The target is a metalloregulator of the ArsR/SmtB family of transcription factors, from Pseudomonadota. The site is a helical surface rich in alanine and leucine, with a few polar and charged side chains.

Target sequence: MDDAAAEAAALLKALANQDRLLILCHLADGEKNVSELQELLGLRQPTISQQLSRLRYEKLVDCRRSGKTIYYRLSSDEAGKLIALLYELYCAPRGARRSRKKSRKSKSVAARALTA

Starting design, a 65-residue minibinder: SGSVEDRIDQALEDIKKAKQEGDEKEFERALDELIRLVYEAKEQGYSKEFFRAIAEEFFVIKILQ

This is the structural model for those sequences.
Amino acid sequence: MDDAAAEAAALLKALANQDRLLILCHLADGEKNVSELQELLGLRQPTISQQLSRLRYEKLVDCRRSGKTIYYRLSSDEAGKLIALLYELYCAPRGARRSRKKSRKSKSVAARALTA
Amino acid sequence: SGSVEDRIDQALEDIKKAKQEGDEKEFERALDELIRLVYEAKEQGYSKEFFRAIAEEFFVIKILQ
Repeated sequence: MDDAAAEAAALLKALANQDRLLILCHLADGEKNVSELQELLGLRQPTISQQLSRLRYEKLVDCRRSGKTIYYRLSSDEAGKLIALLYELYCAPRGARRSRKKSRKSKSVAARALTA
Repeated sequence: SGSVEDRIDQALEDIKKAKQEGDEKEFERALDELIRLVYEAKEQGYSKEFFRAIAEEFFVIKILQ
């Protein structure tokens, strides 16, 4: 089976859910424990834990234990790296706002990435 | 009769429109179609870069639209 197609499908499914999308974006900004994610998203702890379990099962998120606390982070697999890259390109606070900096004549990804 | 590429582009446009309109059922339908087309493209031997571009475009739709 082609790994890339399956990875893309898994990413599409994970990113489609708004809670999981936001979790992934916050983890791109740095590892977080459940309490931090709960505060950031305004969701109850069982909901956060359920979404994190799904993300771990899909291998988009890893965790580590530090004392009595579990911290979550984007996985080091290619899918996690892709999410981190996309976050940096489009969401990072430094300049990803569509703040009114003048348009740069950027073209669609399709015009640049495709090799017909 | 459209190529898998044309159908993927259409599915991505349908997803974008459904999100903009808040049409959850159409969003789910178009996403399911996109996923089917990803596997169809796999059968046709498309490159890893092609699948990465699809994921990137979907991400942009979710974040920026």

The binder's second helix lies along the target's N-terminal region, and its third helix extends from there to target Leu86, Tyr90 and Cys91. All structures and outcomes are computed predictions that have not been tested experimentally. Each trial is compared with the working design, the best variant up to that point.

## Trial 1: Leu34→Trp

Leu34→Trp enlarges a residue of the binder's second helix that rests against target Leu12. Predicted binding drops sharply, and leucine stays. The variant has no reliable placement on the target, possibly because the indole ring is too large for the space.

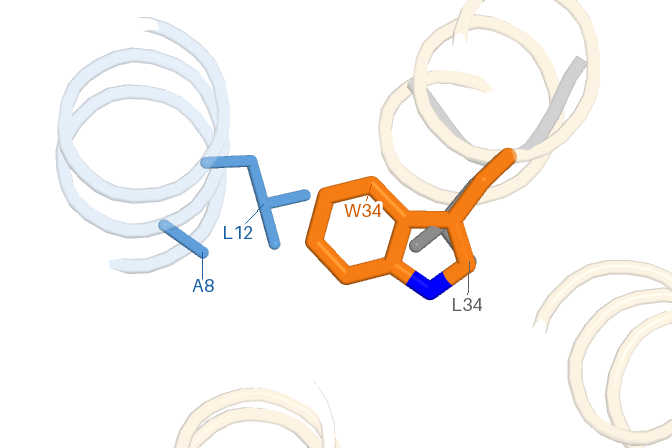
Leu34→Trp is overlaid on the earlier pose, with the old side chain gray, the new one orange, and target Ala8 and Leu12 blue. In every panel, a dashed line is a polar contact in that particular model; only those that persist from model to model count as bonds in the text.

## Trial 2: Phe59→Tyr

Phe59→Tyr adds a hydroxyl to a third-helix ring that contacts target Leu15, Leu21, Leu86, Tyr90 and Cys91. The modelled complex appears far less stable than with the working design, and its geometry is uncertain. Burying a polar group in this largely nonpolar pocket is a likely cost.

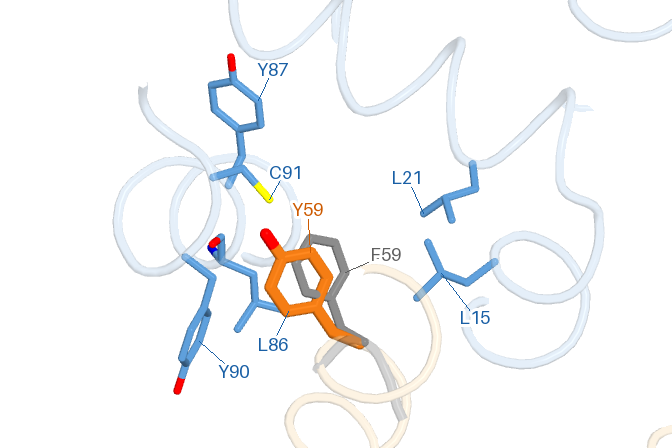
Phe59→Tyr is overlaid on the earlier pose among target Leu15, Leu21, Leu86 and Tyr90.

## Trial 3: Phe59→Met

Phe59→Met offers the same pocket a flexible, nonpolar chain. The model estimates that this greatly diminishes binding, and it finds no dependable pose. Hydrophobicity alone seems insufficient, suggesting that the flat ring's shape matters.

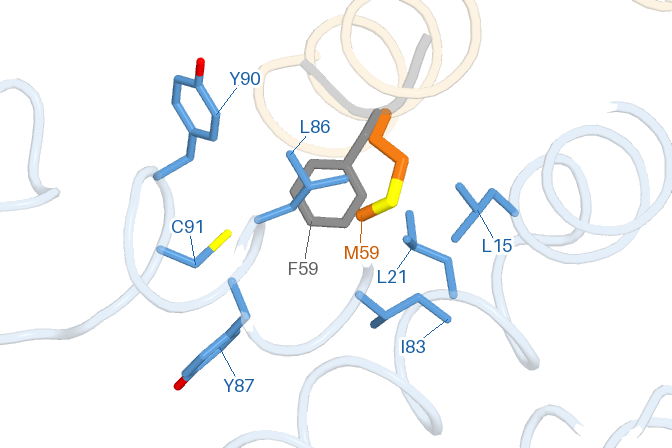
Phe59→Met is overlaid on the earlier pose near target Leu15, Leu21, Ile83 and Leu86.

## Trial 4: Ile35→Trp

Ile35→Trp alters a second-helix residue lying against target Leu12 and Lys13. The binder is then expected to bind much more loosely. Its contacts cannot be assigned, but the bulky ring may hold the helices apart.

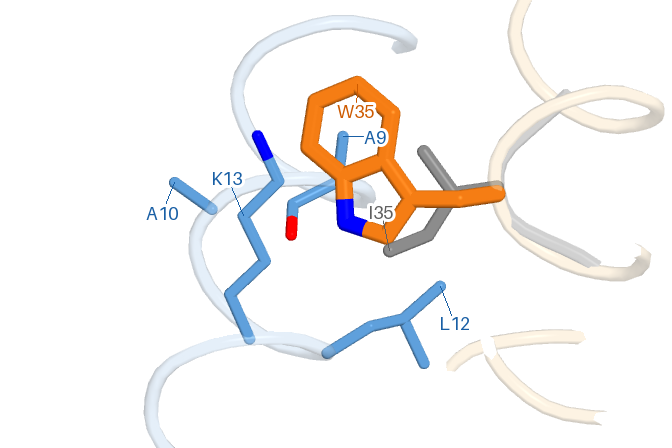
Ile35→Trp is overlaid on the earlier pose beside target Ala9, Ala10, Leu12 and Lys13.

## Trial 5: Ile35→Asp

Ile35→Asp puts a short acid at the same contact with target Leu12 and Lys13. The mutation severely compromises predicted affinity, and no clear binding mode emerges. Any attraction to the lysine probably fails to repay the lost packing. Isoleucine is retained.

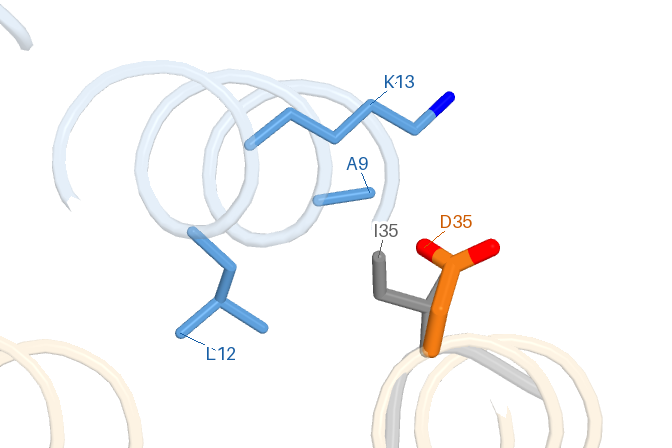
Ile35→Asp is overlaid on the earlier pose beside target Ala9, Leu12 and Lys13.

## Trial 6: Ala55→Gly

Ala55→Gly removes a third-helix methyl group that only grazes target Leu11, Leu12 and Leu82. Computed binding falls steeply, leaving the binder's position uncertain. Glycine may both loosen the helix and widen a gap at the interface.

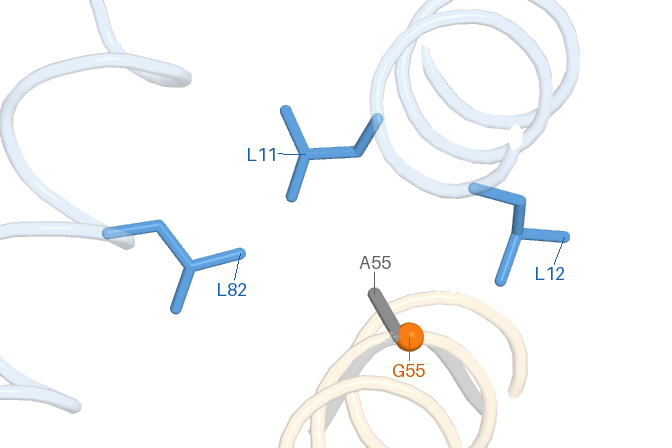
Ala55→Gly is overlaid on the earlier pose facing target Leu11, Leu12 and Leu82.

## Trial 7: Phe51→Lys

Phe51→Lys replaces a third-helix ring that covers target Ala4 and Ala5. The predicted complex appears much less stable than with the working design. No trustworthy pose results, but the two alanines presumably suit a broad nonpolar face better than a charged chain.

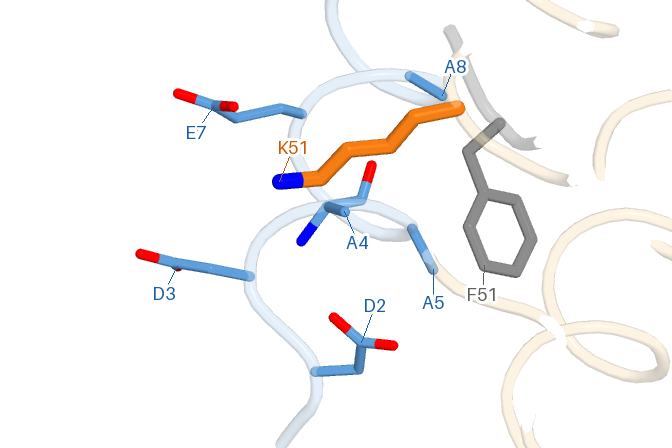
Phe51→Lys is overlaid on the earlier pose near target Asp2, Ala4, Ala5 and Glu7.

## Trial 8: Val60→Lys

Val60→Lys lengthens a third-helix side chain that touches target Tyr90. The model estimates a large boost in binding, and the mutation enters the working design. Lys60 touches the same tyrosine, so its contacts alone do not explain the gain. Lysine favors helices more than valine does, and its long chain may lie better along the ring.

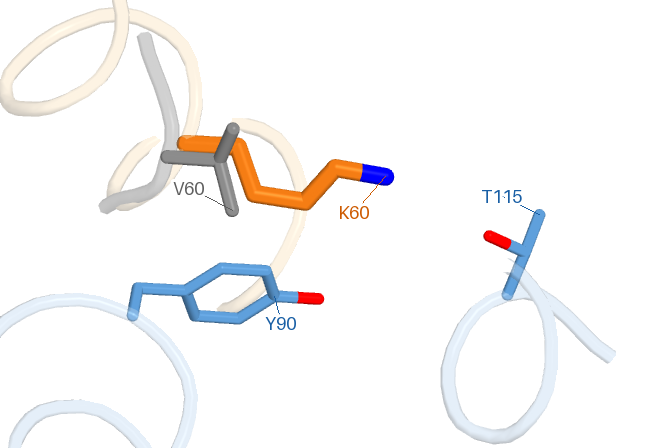
Val60→Lys is shown with target Tyr90 and Thr115.

## Trial 9: Lys60→Gly

Lys60→Gly removes the side chain now resting on target Tyr90. The binder is predicted to bind far more loosely, so lysine stays. Gly60 scarcely reaches Tyr90, and binder Glu56 trades its hydrogen bond to that residue for one involving backbone. Binder Phe59 loses target Cys91 and gains Tyr87. Lost packing and a more flexible helix may together shift this end of the interface.

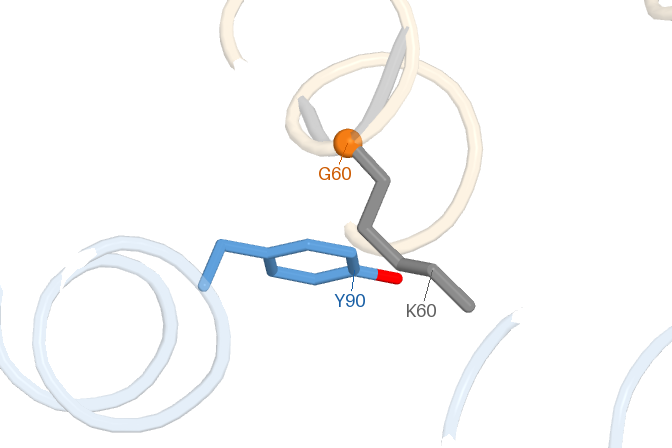
Lys60→Gly is shown beside target Tyr90, with the old binder overlaid on the new pose.

## Trial 10: Lys16→Arg

Lys16→Arg changes a first-helix residue with no persistent target contact. The mutation improves predicted affinity and is carried forward with Lys60. Arg16 makes no lasting contact either, so the interface offers no explanation; an effect on the binder's own fold is possible.

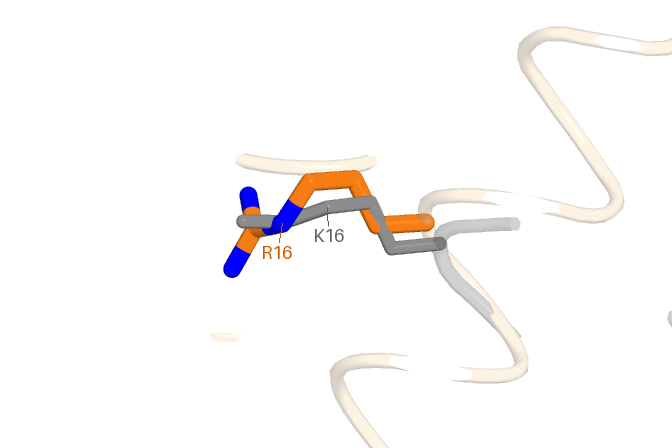
Lys16→Arg is shown with no target residue near enough to draw.

## Trial 11: Lys48→Leu

Lys48→Leu neutralizes a third-helix residue that, in the working design, forms salt bridges with target Asp2 and Glu78 and touches Ala4. Modelled binding drops sharply, with no well-defined pose. Leucine cannot pair with either acid, which probably accounts for the loss.

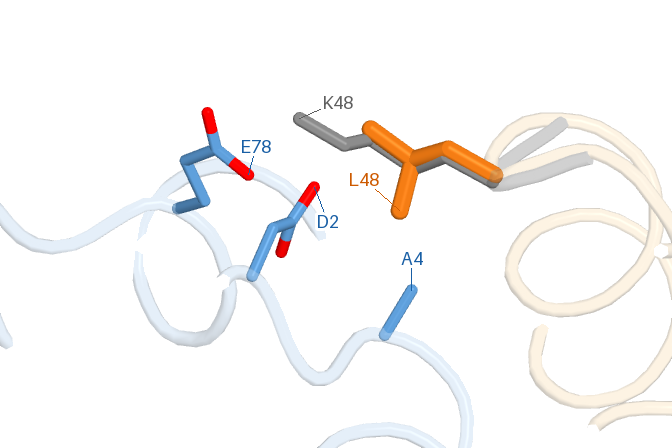
Lys48→Leu is overlaid on the earlier pose near target Asp2, Ala4 and Glu78.

## Trial 12: Phe27→Leu

Phe27→Leu shrinks a second-helix residue that only brushes target Ala16. The computed complex appears far less stable than with the working design, and its arrangement is unresolved. So slight a contact does not explain this; the ring may instead support the binder's fold.

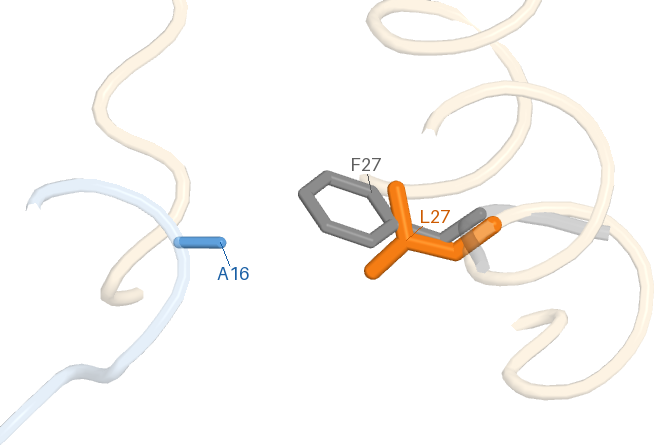
Phe27→Leu is overlaid on the earlier pose near target Ala16.

## Trial 13: Phe59→Tyr

Phe59→Tyr recurs, now alongside Arg16 and Lys60, where the phenylalanine contacts target Leu15, Leu86, Tyr90 and Cys91. The model again estimates much weaker binding. This time there is a defined pose, and Tyr59 keeps the same partners, which points to the hydroxyl being poorly accommodated among them.

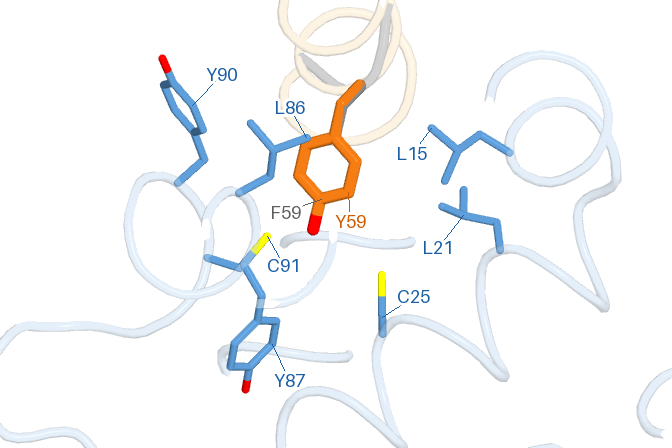
Phe59→Tyr is shown among target Leu15, Leu86, Tyr90 and Cys91.

## Trial 14: Phe51→Val

Phe51→Val substitutes a small nonpolar group for the ring over target Ala4 and Ala5. The binder is expected to hold on far more loosely, and it cannot be placed reliably. Since valine and lysine both fare poorly, the position probably needs breadth as well as hydrophobicity.

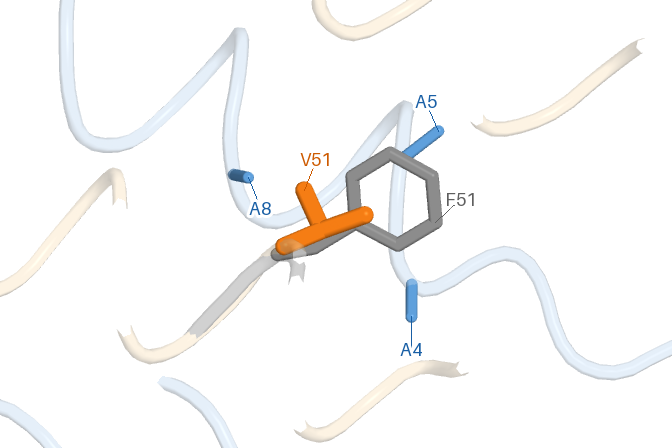
Phe51→Val is overlaid on the earlier pose over target Ala4, Ala5 and Ala8.

## Trial 15: Phe59→Leu

Phe59→Leu replaces the ring among target Leu15, Leu86, Tyr90 and Cys91 with a branched aliphatic chain. The mutation greatly reduces predicted affinity and leaves the pose in doubt. Like methionine, leucine probably fills the pocket incompletely.

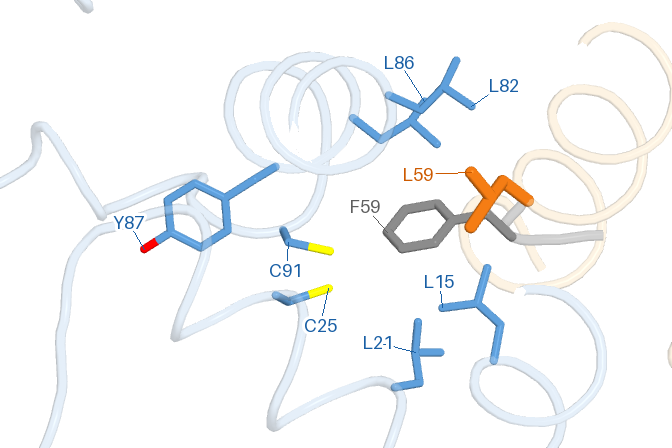
Phe59→Leu is shown with target Leu15, Leu21, Cys25, Leu86 and Cys91.

## Trial 16: Ala55→Val

Ala55→Val enlarges a side chain in only light contact with target Leu11, Leu12, Leu82 and Leu86. Predicted binding rises, and valine joins Arg16 and Lys60 in the working design. Val55 sits against target Ala8, Leu11 and Leu82. It seems to fill a nonpolar gap that alanine leaves partly open and glycine would widen.

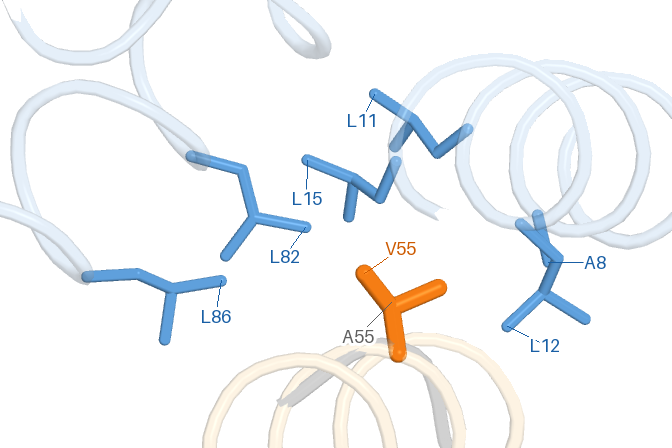
Ala55→Val is shown among target Ala8, Leu11, Leu12, Leu82 and Leu86.

## Trial 17: Glu56→Met

Glu56→Met replaces a third-helix acid that lies against target Leu86 and Tyr90 and hydrogen-bonds to the tyrosine. The modelled complex appears much less stable than with the working design. Met56 keeps only Leu86. Binder Val55 gains target Leu12, but binder Phe59 loses target Leu21 and Tyr90, and binder Ile63 also loses Leu21. The hydrogen bond may help seat this whole stretch of helix.

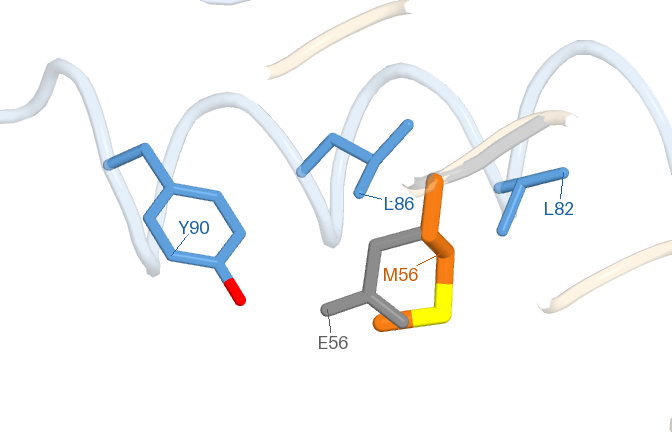
Glu56→Met is shown with target Leu82, Leu86 and Tyr90, with the old binder overlaid on the new pose.

## Trial 18: Leu34→Phe

Leu34→Phe introduces a ring where the binder's leucine meets target Leu12. The model estimates a large loss of binding and gives no credible placement. Together with the tryptophan result, this suggests too little room for an aromatic group.

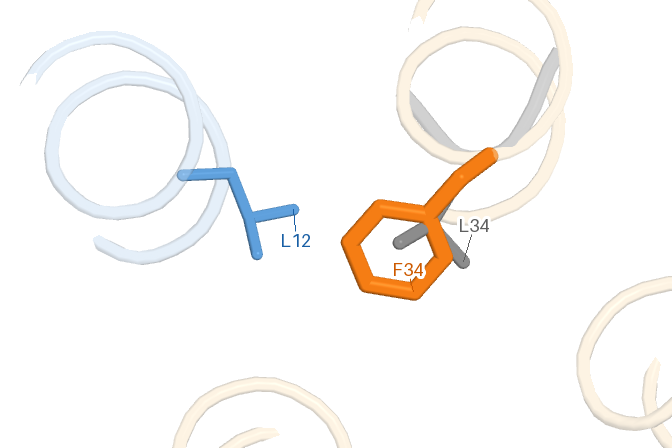
Leu34→Phe is overlaid on the earlier pose beside target Leu12.

## Trial 19: Val38→Tyr

Val38→Tyr enlarges a second-helix residue touching target Ala5. The binder is predicted to bind much more loosely, so valine stays. Tyr38 contacts target Ala5 and Ala8 and hydrogen-bonds to the Ala5 backbone. However, binder Ile35 loses target Leu12, binder Tyr39 loses target Ala6, and binder Lys48 loses its salt bridge to target Glu78. The ring appears to gain its contacts by displacing others.

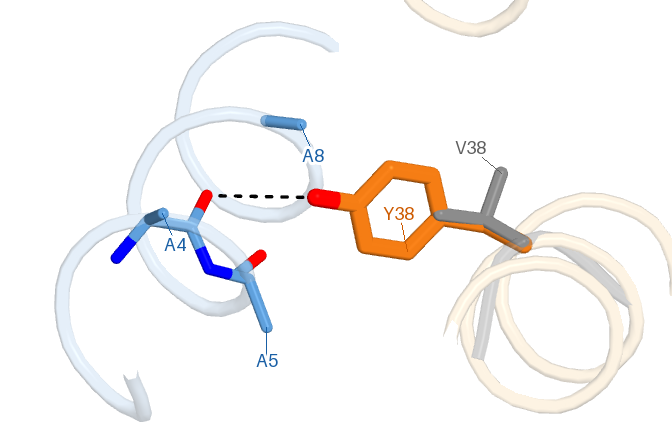
Val38→Tyr is shown with target Ala4, Ala5 and Ala8, with the old binder overlaid on the new pose.

## The final design

The best design carries Lys16→Arg, Ala55→Val and Val60→Lys. It is predicted to bind far better than the starting design, and its interface is modelled with confidence.

Final sequence: SGSVEDRIDQALEDIRKAKQEGDEKEFERALDELIRLVYEAKEQGYSKEFFRAIVEEFFKIKILQ

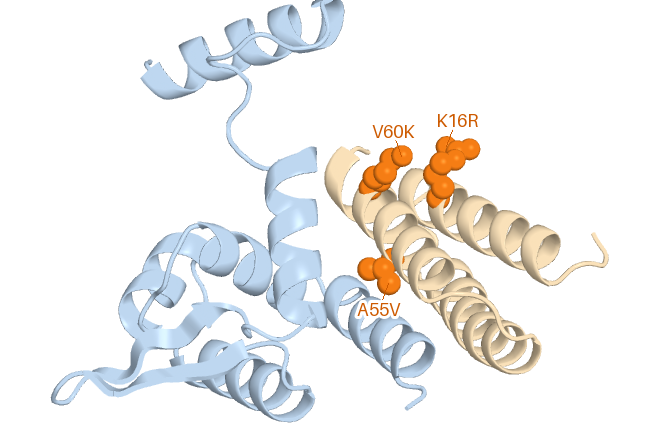
The final complex is shown with the target pale blue, the binder pale orange, and the side chains from Lys16→Arg, Ala55→Val and Val60→Lys as orange spheres.

## What the target wants from a binder

The predictions favor a closely fitted nonpolar interface, carried mainly by the binder's third helix. Phenylalanine is preferred at position 59, in the pocket around target Leu15 and Leu86, and at 51, over target Ala4 and Ala5. Valine suits the gap at 55. On the second helix, the aliphatic Leu34, Ile35 and Val38 are favored over the aromatic replacements tried. Binder Phe58, Lys62 and Ile63 also line the interface but are untested.

Among polar residues, the predictions favor binder Lys48 opposite target Glu78, and both a hydrogen-bonding Glu56 and a long Lys60 against target Tyr90. Binder Arg16 and Phe27 are also preferred, although they make little or no target contact.

The modelled results argue against bulky rings at binder positions 34, 35 and 38, an acid at 35, lysine or valine at 51, and glycine at 55 or 60. They also disfavor hydroxylating or removing the ring at 59, and putting nonpolar side chains at 48 or 56.